# A nanobody against a response regulator receiver domain

The target is a response regulator receiver domain protein from Nitrososphaeria, and the sequence may cover just one domain of it. The site is a mostly helical surface, with hydrophobic side chains bordered by charged ones.

Target sequence: MQSSNSVVRNRKVVMICEDEQELLDLYSRVLGLKYDVIKVCSGAECIHEYLEKKAKGSPVDLLFLDYKLGDMLGDDVAKKIKKMNGIKIILISAYNLDEPTKNELIENKYIEKYLQKPIRMKQIIQVAAEAI

Starting nanobody: EVQLVESGGRLVRTGGSLRLSCAASGDTSGIALMGWFRQAPGKEREVVAEIIIDEGLTWHADFVKGRFTISRDNAKNTVYLQMNSLKPEDTAVYYCAAGDDDLYADYYHHWGQGTQVTVSS

Predicted structure:
């Protein structure tokens, strides 16, 4: 007798890329209520961790990506990850990016959604649930 | 204005138990997340546990998992920290803190005055 899959209890994996450590830790604790969280604090670390997880077959289901990182801009990180068979990306910014820039990122599927800081706790939880 | 008052800190022996209370008063309608923090002498303040007020979901730091439990009493605007299997390294001033729905650095805007917990061997 072959059993069908029961309700899967493995938690989805969310990566968060944010160069401000206190905010990275706060986002991680909030999302960690429902997800396994990987924290990275730079664009370079984000790309490295993405590649490492991909190579090991340990998927990352969603990336929350800050636009202004100390070493790179988040849209450049998103484009690099997309060239490597990509994951879903939510771009987060303190800046109000202009509509052509946001539309380009979304229409070319570099990102799924754009959120402007400060992000509400219920908002980040809802966005994660909808994207996963 | 929100005011937070901690109570329950005292001297206990290793292996003992203690329950801390944090009573919130004033205009508490904007509070979304409450937490317990601790600061031992010469160390940075660190988060111990957090609870989402509306949903009751909780988070606990790894160094207290299985030993400490955050909880709340909806009717009294009171958050608790049940502390079991206490160790000398749990000796610290414990602070209650609260923040609103917006997530940014320095998130916790309201802090209690702290309550001393001392664990003797």
């Amino acid at each position: 007798m072959q059993s069908s899959n029961s309700v899967v209890r493995n938690r989805k994996v969310v990566m968060i890329c944010e160069d401000e450590q206190e905010l990275l830790d706060l986002y991680s604790r909030v999302l960690g209520l429902k997800y396994d969280v990987i924290k990275v604090c730079s664009g370079a670390e984000c790309i490295h961790e993405y590649l490492e997880k991909k190579a090991k077959g340990s998927p990352v289901d969603l990336l929350f990506l800050d636009y202004k990182l100390g070493d790179m801009l988040g849209d450049d990180v998103a484009k690099k990850i997309k060239k490597m068979n990509g994951i879903k990306i939510i771009l987060i910014s303190a800046y109000n990016l202009d509509e052509p820039t946001k539309n380009e990122l979304i229409e070319n599927k570099y990102i799924e959604k754009y959120l402007q800081k400060p992000i509400r706790m219920k908002q980040i939880i809802q966005v994660a649930a909808e994207a996963i | 204005e929100v005011q937070l008052v901690e109570s329950g800190g005292r001297l206990v022996r290793t292996g003992g138990s203690l329950r801390l209370s944090c009573a919130a008063s004033g205009d508490t309608s904007g509070i979304a997340l409450m937490g317990w923090f601790r600061q031992a002498p010469g160390k940075e303040r660190e988060v111990v546990a957090e609870i989402i007020i509306d949903e009751g979901l909780t988070w606990h730091a790894d160094f207290v998992k299985g030993r400490f439990t955050i909880s709340r009493d909806n009717a009294k605007n009171t958050v608790y920290l049940q502390m079991n299997s206490l160790k000398p390294e749990d000796t610290a001033v414990y602070y209650c803190a609260a923040g609103d729905d917006d997530l940014y650095a320095d998130y916790y805007h309201h802090w209690g005055q702290g309550t001393q917990v001392t664990v003797s061997s």

Every structure and outcome here is a prediction, with no measured affinity behind it. Numbering runs sequentially along each chain and follows no antibody scheme.

One side of the site runs from target Glu20 to Lys34, the other from Pro118 to Ile124. In the starting model, the binder's CDR3 reaches across both. CDR2 meets target Arg29, Leu33, Met121 and Lys122, while CDR1 leans on Met121 and the framework on Arg29.

## CDR3 and the surface around target Met121

The first step, Tyr104Arg + Ala105Leu in CDR3, ranks better than the start. Binder Tyr104 rests on target Pro118, whereas the arginine only grazes Pro118, Leu23 and Leu26. Position 105 goes the other way: alanine hardly reaches the target, but leucine lies against Glu20 and Glu22, presumably using the carbon portions of those glutamates. Nearby, binder Asp101 gains packing against target Met121, and binder Leu103 loses its packing against target Arg120. The longer reach at 105 is a plausible reason for the gain, though the swaps are not separated. Both are carried forward.

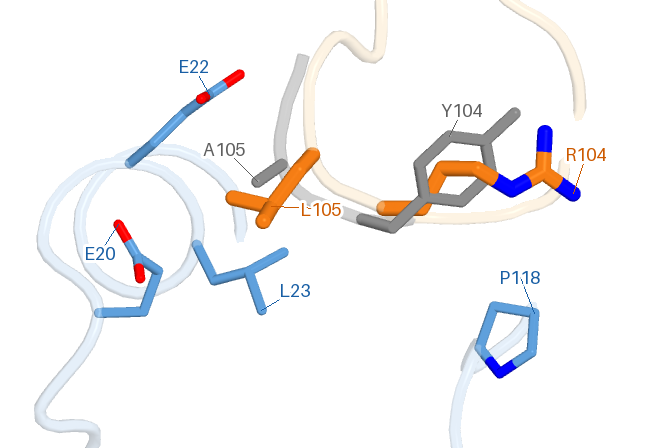
Tyr104Arg + Ala105Leu, with old side chains in gray, new ones in orange, and target Glu20, Glu22, Leu23 and Pro118 in blue. Here and below, any dashes link polar atoms that lie close in one sampled model; the text counts only contacts that most of the models share.

Ala32Ser + Ile52Phe is predicted to impair binding severely and is dropped. In the best design so far, CDR1 Ala32 just brushes target Met121, while CDR2 Ile52 fits against target Leu33 and Met121. The variant cannot be placed reliably on the target, so its contacts are unknown. A phenyl ring may be too bulky here, but the polar serine could share the blame.

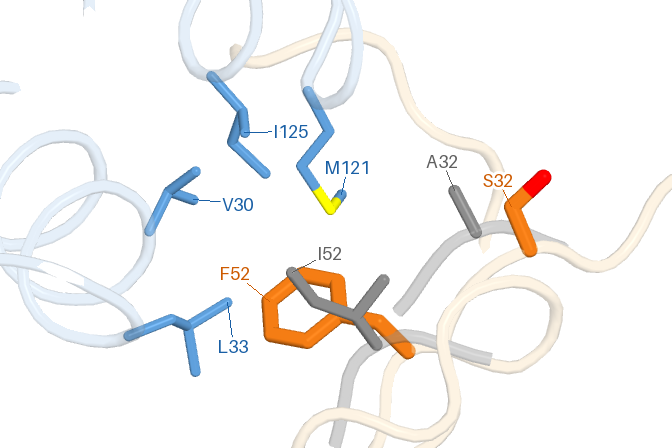
Ala32Ser + Ile52Phe beside target Val30, Leu33, Met121 and Ile125.

Back in CDR3, Asp101Tyr + Asp106Arg ranks far worse. Binder Asp101 lies against target Arg120 and Met121, forms a salt bridge with Arg120, and hydrogen-bonds to the backbone of Met121 and Lys122. Its own main chain also bonds to that of Met121. A small carboxylate suits this basic spot, and tyrosine gives up both its charge and its shape. Binder Asp106 makes a backbone hydrogen bond to target Glu22, despite their like charges. Arginine might relieve that repulsion, but the pair yields no dependable complex, and both aspartates stay.

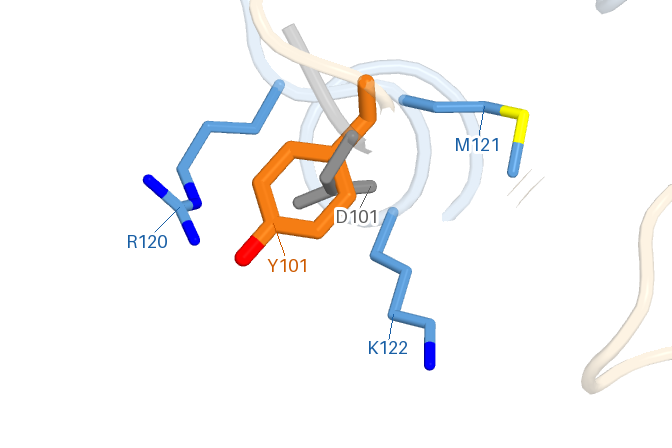
Asp101Tyr, laid onto the earlier design's pose, with target Arg120, Met121 and Lys122.

Arg104Tyr + Leu105Glu is computed to be unfavorable. The restored tyrosine settles on target Pro118 again, but Glu105 loses the leucine's packing and brings a negative charge close to target Glu20. Binder Leu103 picks up contact with target Ile119 and Arg120, while binder Asp101 and Asp102 lose their packing on target Met121 and Pro118, respectively. Repulsion and lost contact at 105 are a reasonable inference, although both positions change. Arg104 and Leu105 remain.

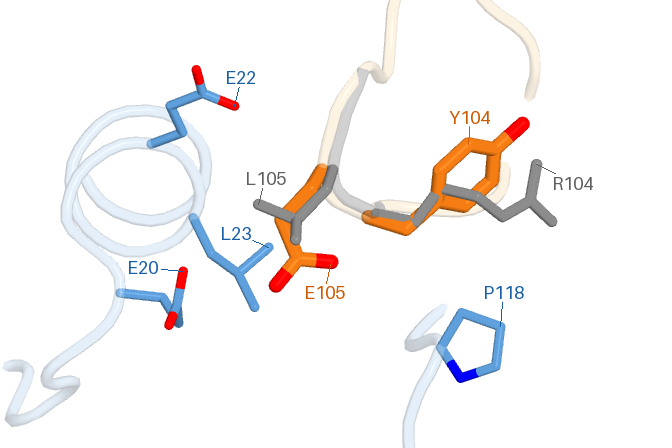
Arg104Tyr + Leu105Glu near target Glu20, Glu22, Leu23 and Pro118.

## The basic rim at target Arg29 and Lys122

The single swap Tyr108Glu is expected to hurt a great deal. Binder Tyr108, in CDR3, makes only glancing contact with target Arg29, and one might imagine a glutamate pairing with that arginine. Instead, the model finds no convincing arrangement. So light a contact does not explain the loss; perhaps the ring supports the shape of CDR3. The tyrosine is kept.

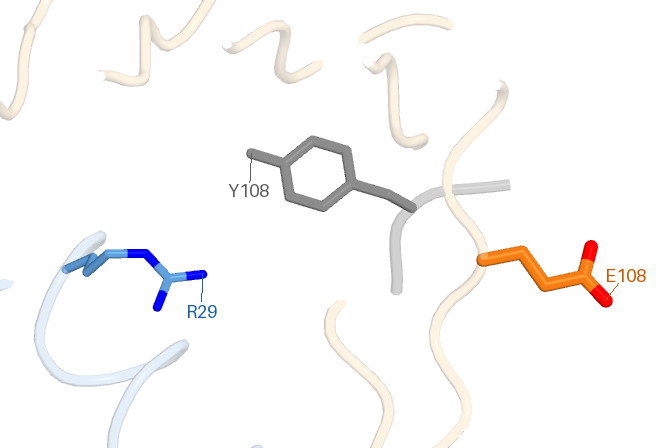
Tyr108Glu, superposed on the earlier design's pose, next to target Arg29.

With Asp54Gln, the ranking is essentially unchanged. Binder Asp54, in CDR2, forms a salt bridge with target Lys122, which the neutral glutamine merely skims. That ion pair seems to add little, as is common where water competes for the charges. The best design so far keeps Asp54.

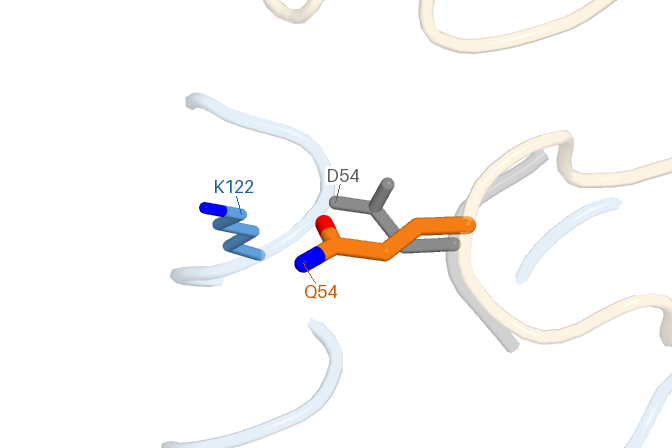
Asp54Gln beside target Lys122.

## The hydrophobic center and the CDR2 face

Leu103Trp ranks far below the best design so far. Binder Leu103 sits among target Leu26, Tyr27, Val30 and Met121, and its backbone hydrogen-bonds to that of target Ile119. It thus ties CDR3 to both sides of the site. With tryptophan there is no trustworthy placement, which suggests that hydrophobicity alone is insufficient and the indole does not fit. Leucine stays.

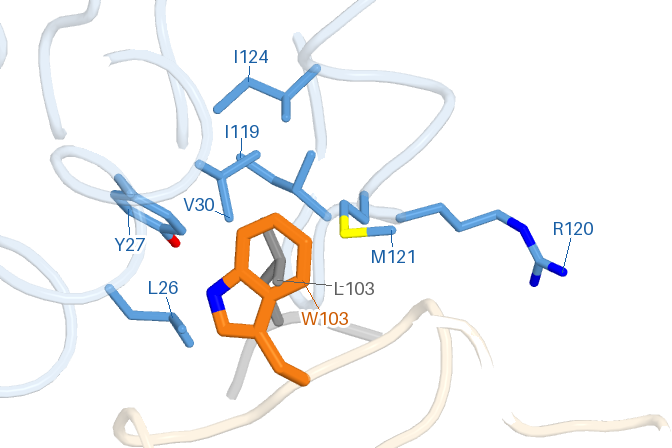
Leu103Trp, laid onto the earlier design's pose, among target Leu26, Tyr27, Val30, Ile119 and Met121.

A large loss in binding is predicted for Glu50Trp + Leu105Val, and neither swap is kept. Binder Glu50, in CDR2, lies along target Arg29 and forms a salt bridge with it, while binder Leu105 covers target Glu20 and Glu22. Tryptophan removes the arginine's partner charge and adds bulk, and valine shortens the reach at 105. Either could be why the variant has no well-defined binding mode.

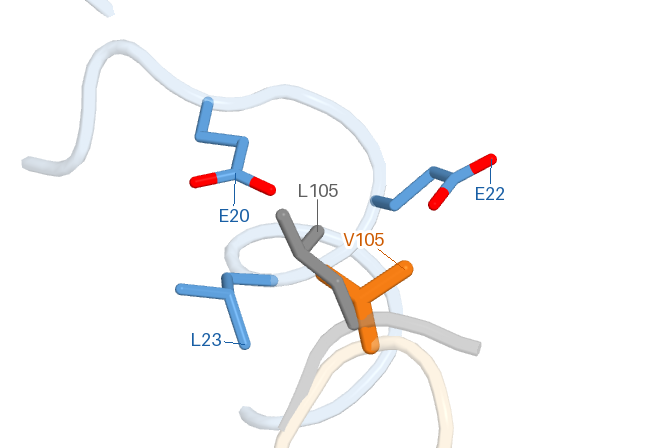
Leu105Val with target Glu20, Glu22 and Leu23.

Ile52Leu is computed to be strongly unfavorable. The isoleucine's packing against target Leu33 and Met121 gives way to a complex too uncertain to read. These side chains are isomers, so shape is the likely issue: leucine branches one carbon farther from the backbone, and this position may need the branch close in. The swap is discarded.

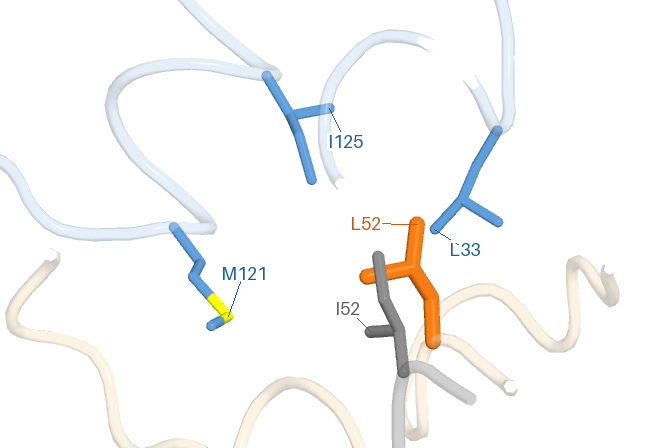
Ile52Leu against target Leu33, Met121 and Ile125.

The step Ala32Val + Leu103Val ranks much worse and is set aside. It enlarges binder residue 32, at the fringe of target Met121, and shortens the leucine that reaches target Leu26, Tyr27, Val30 and Met121. No reliable structure emerges. Valine may underfill the space at 103, crowd the one at 32, or both.

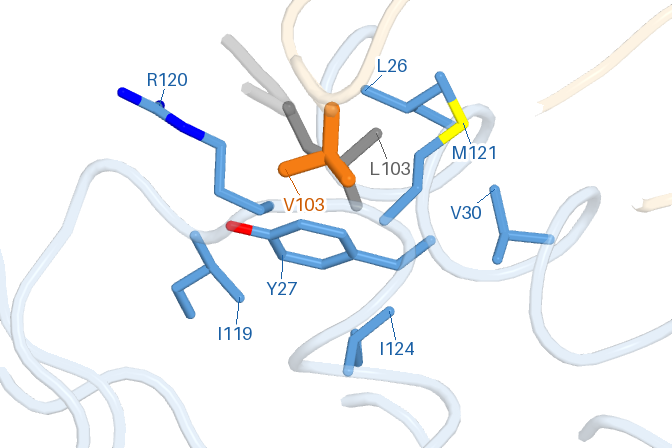
Leu103Val among target Leu26, Tyr27, Val30, Met121 and Ile124.

## The edges of the site and the target's Pro118 loop

Leu57His + Asp106Gly is expected to hurt badly. Binder Leu57, in CDR2, makes a simple hydrophobic contact with target Leu33, for which histidine is a more polar partner. Glycine at 106 removes the like charge near target Glu22 and could in principle keep the backbone hydrogen bond, but it may also loosen CDR3. The variant's placement is uncertain and the effects cannot be separated, so both swaps are dropped.

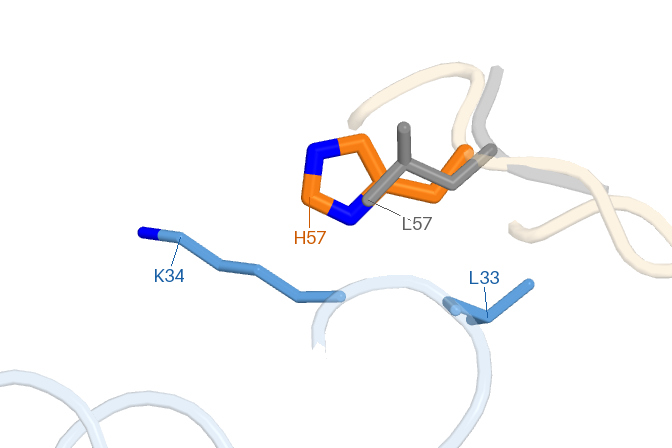
Leu57His beside target Leu33 and Lys34.

Asp54Gln + Asp102Asn is predicted to improve binding and becomes the best design so far. Binder residue 54 gives up its salt bridge to target Lys122 and has no consistent contact in this model. In CDR3, Asp102 rests against target Pro118, whereas Asn102 only brushes Pro118, Ile119 and Arg120. Since Asp54Gln alone is neutral, the comparison points to Asp102Asn, at least in the company of Gln54. The contacts do not explain the gain. Possibly a neutral amide is easier than a carboxylate to shield partly from water.

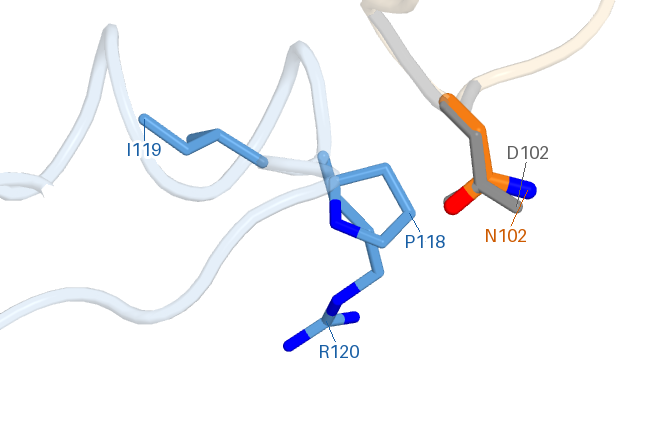
Asp102Asn alongside target Pro118, Ile119 and Arg120.

Against this design, Leu103Tyr + Tyr107Gly ranks far worse and is not retained. It puts a larger, polar-tipped ring into the leucine's hydrophobic seat and removes the binder ring that lies on target Leu26. The model can no longer settle on a complex. Both swaps plausibly disturb the packing around Leu26, and neither can be singled out.

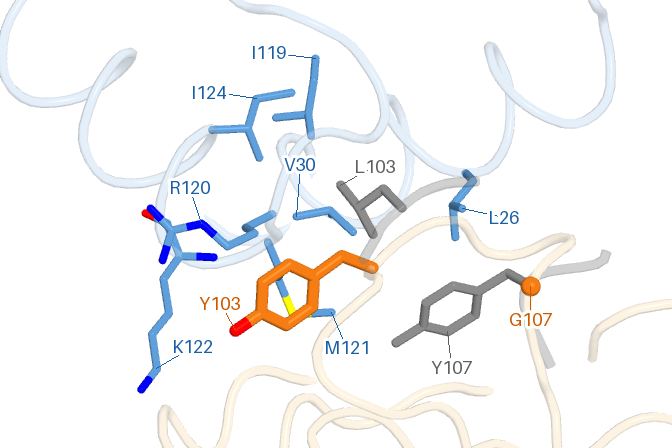
Leu103Tyr + Tyr107Gly, laid onto the earlier design's pose, with target Leu26, Val30, Ile119, Met121 and Ile124.

On its own, Arg104Phe is computed to be highly unfavorable. Binder Arg104 has only marginal contact with target Leu23, Leu26 and Pro118, yet phenylalanine leaves the binding mode unresolved. The contacts offer no explanation, and a ring as such is unlikely to be the problem, since tyrosine is accommodated in earlier variants. The position may prefer a polar tip, which arginine and tyrosine share. Arg104 stays.

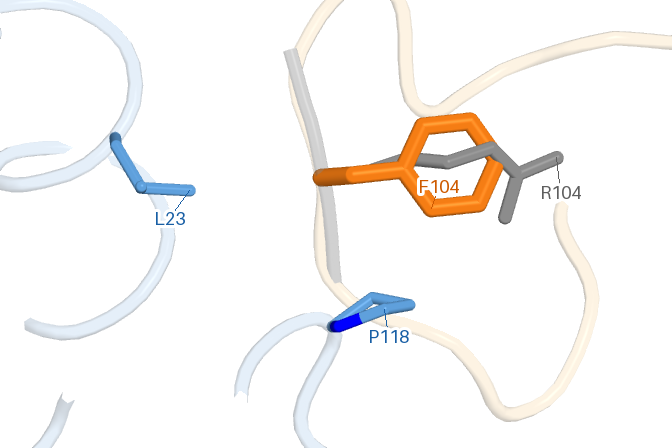
Arg104Phe near target Leu23 and Pro118.

## Where CDR2 and CDR3 flank target Met121

Ile52Thr ranks far better and is carried forward. Binder Ile52 touches both target Leu33 and Met121, while threonine keeps only Met121, so added packing at this position is not the explanation. Threonine retains isoleucine's branch at the beta carbon in a smaller, more polar form. A tight space that favors a compact, beta-branched residue would fit this result, and also the poor showing of leucine and of the pair containing phenylalanine.

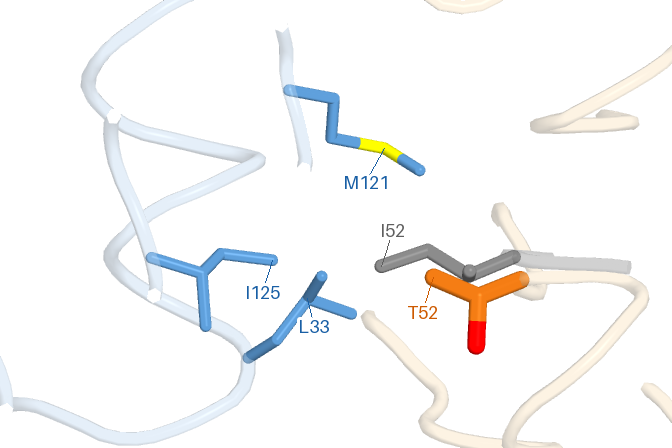
Ile52Thr with target Leu33, Met121 and Ile125.

Asp101Tyr + Leu105Arg is predicted to impair binding greatly and is rejected. Binder Asp101 now lies against target Arg120, Met121 and Lys122, with its salt bridge and hydrogen bonds intact. Arginine at 105 might seem to suit target Glu20 and Glu22, which the leucine covers, but no credible complex results. Both pairs containing Asp101Tyr fare badly, which casts suspicion on that swap without isolating it.

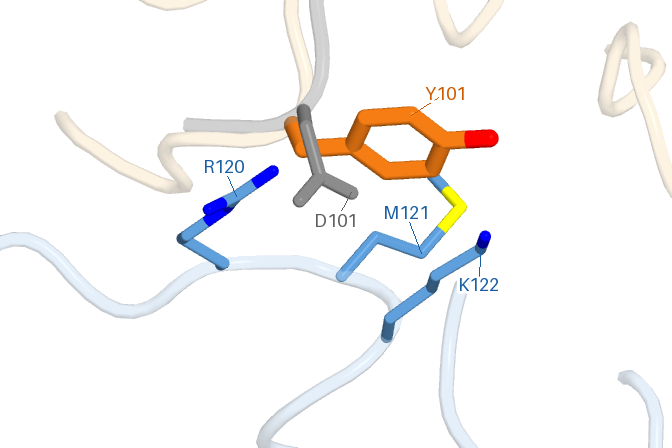
Asp101Tyr beside target Arg120, Met121 and Lys122.

## The interface as a whole

The best design overall carries Ile52Thr + Asp54Gln + Asp102Asn + Tyr104Arg + Ala105Leu. It ranks far better than the start, and its interface is predicted with confidence. In this model, binder Gln54 makes a hydrogen bond to target Lys122.

Final nanobody: EVQLVESGGRLVRTGGSLRLSCAASGDTSGIALMGWFRQAPGKEREVVAEITIQEGLTWHADFVKGRFTISRDNAKNTVYLQMNSLKPEDTAVYYCAAGDDNLRLDYYHHWGQGTQVTVSS

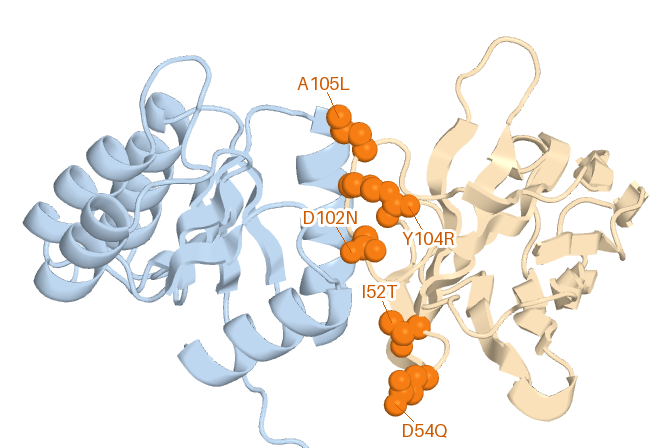
The whole final complex, with the target in pale blue, the binder in pale orange, and side chains that differ from the start as orange spheres.

The predictions favor a binder built around Leu103, which fills the target's hydrophobic center while its backbone bonds to target Ile119. Beside it, binder Asp101 offers a short acidic side chain to target Arg120 and the backbone just beyond. Binder Glu50, supported by Val47 and Trp59, holds target Arg29. Nonpolar cover comes from binder Tyr107 on target Leu26, binder Leu57 on target Leu33 and Lys34, and the binder's own Leu33 on target Met121.

Around this core, the predictions favor a small, beta-branched threonine at binder position 52, a neutral amide at 102, and arginine with leucine at 104 and 105. Position 54 accepts either aspartate or glutamine. The clearest things to avoid are leucine at 52, tryptophan at 103, phenylalanine at 104 and glutamate at 108, each predicted to be very costly alone. Paired swaps argue more tentatively against other sizes at 103, an acid at 105 beside the target's glutamates, and aromatic rings in place of the acids at 50 and 101.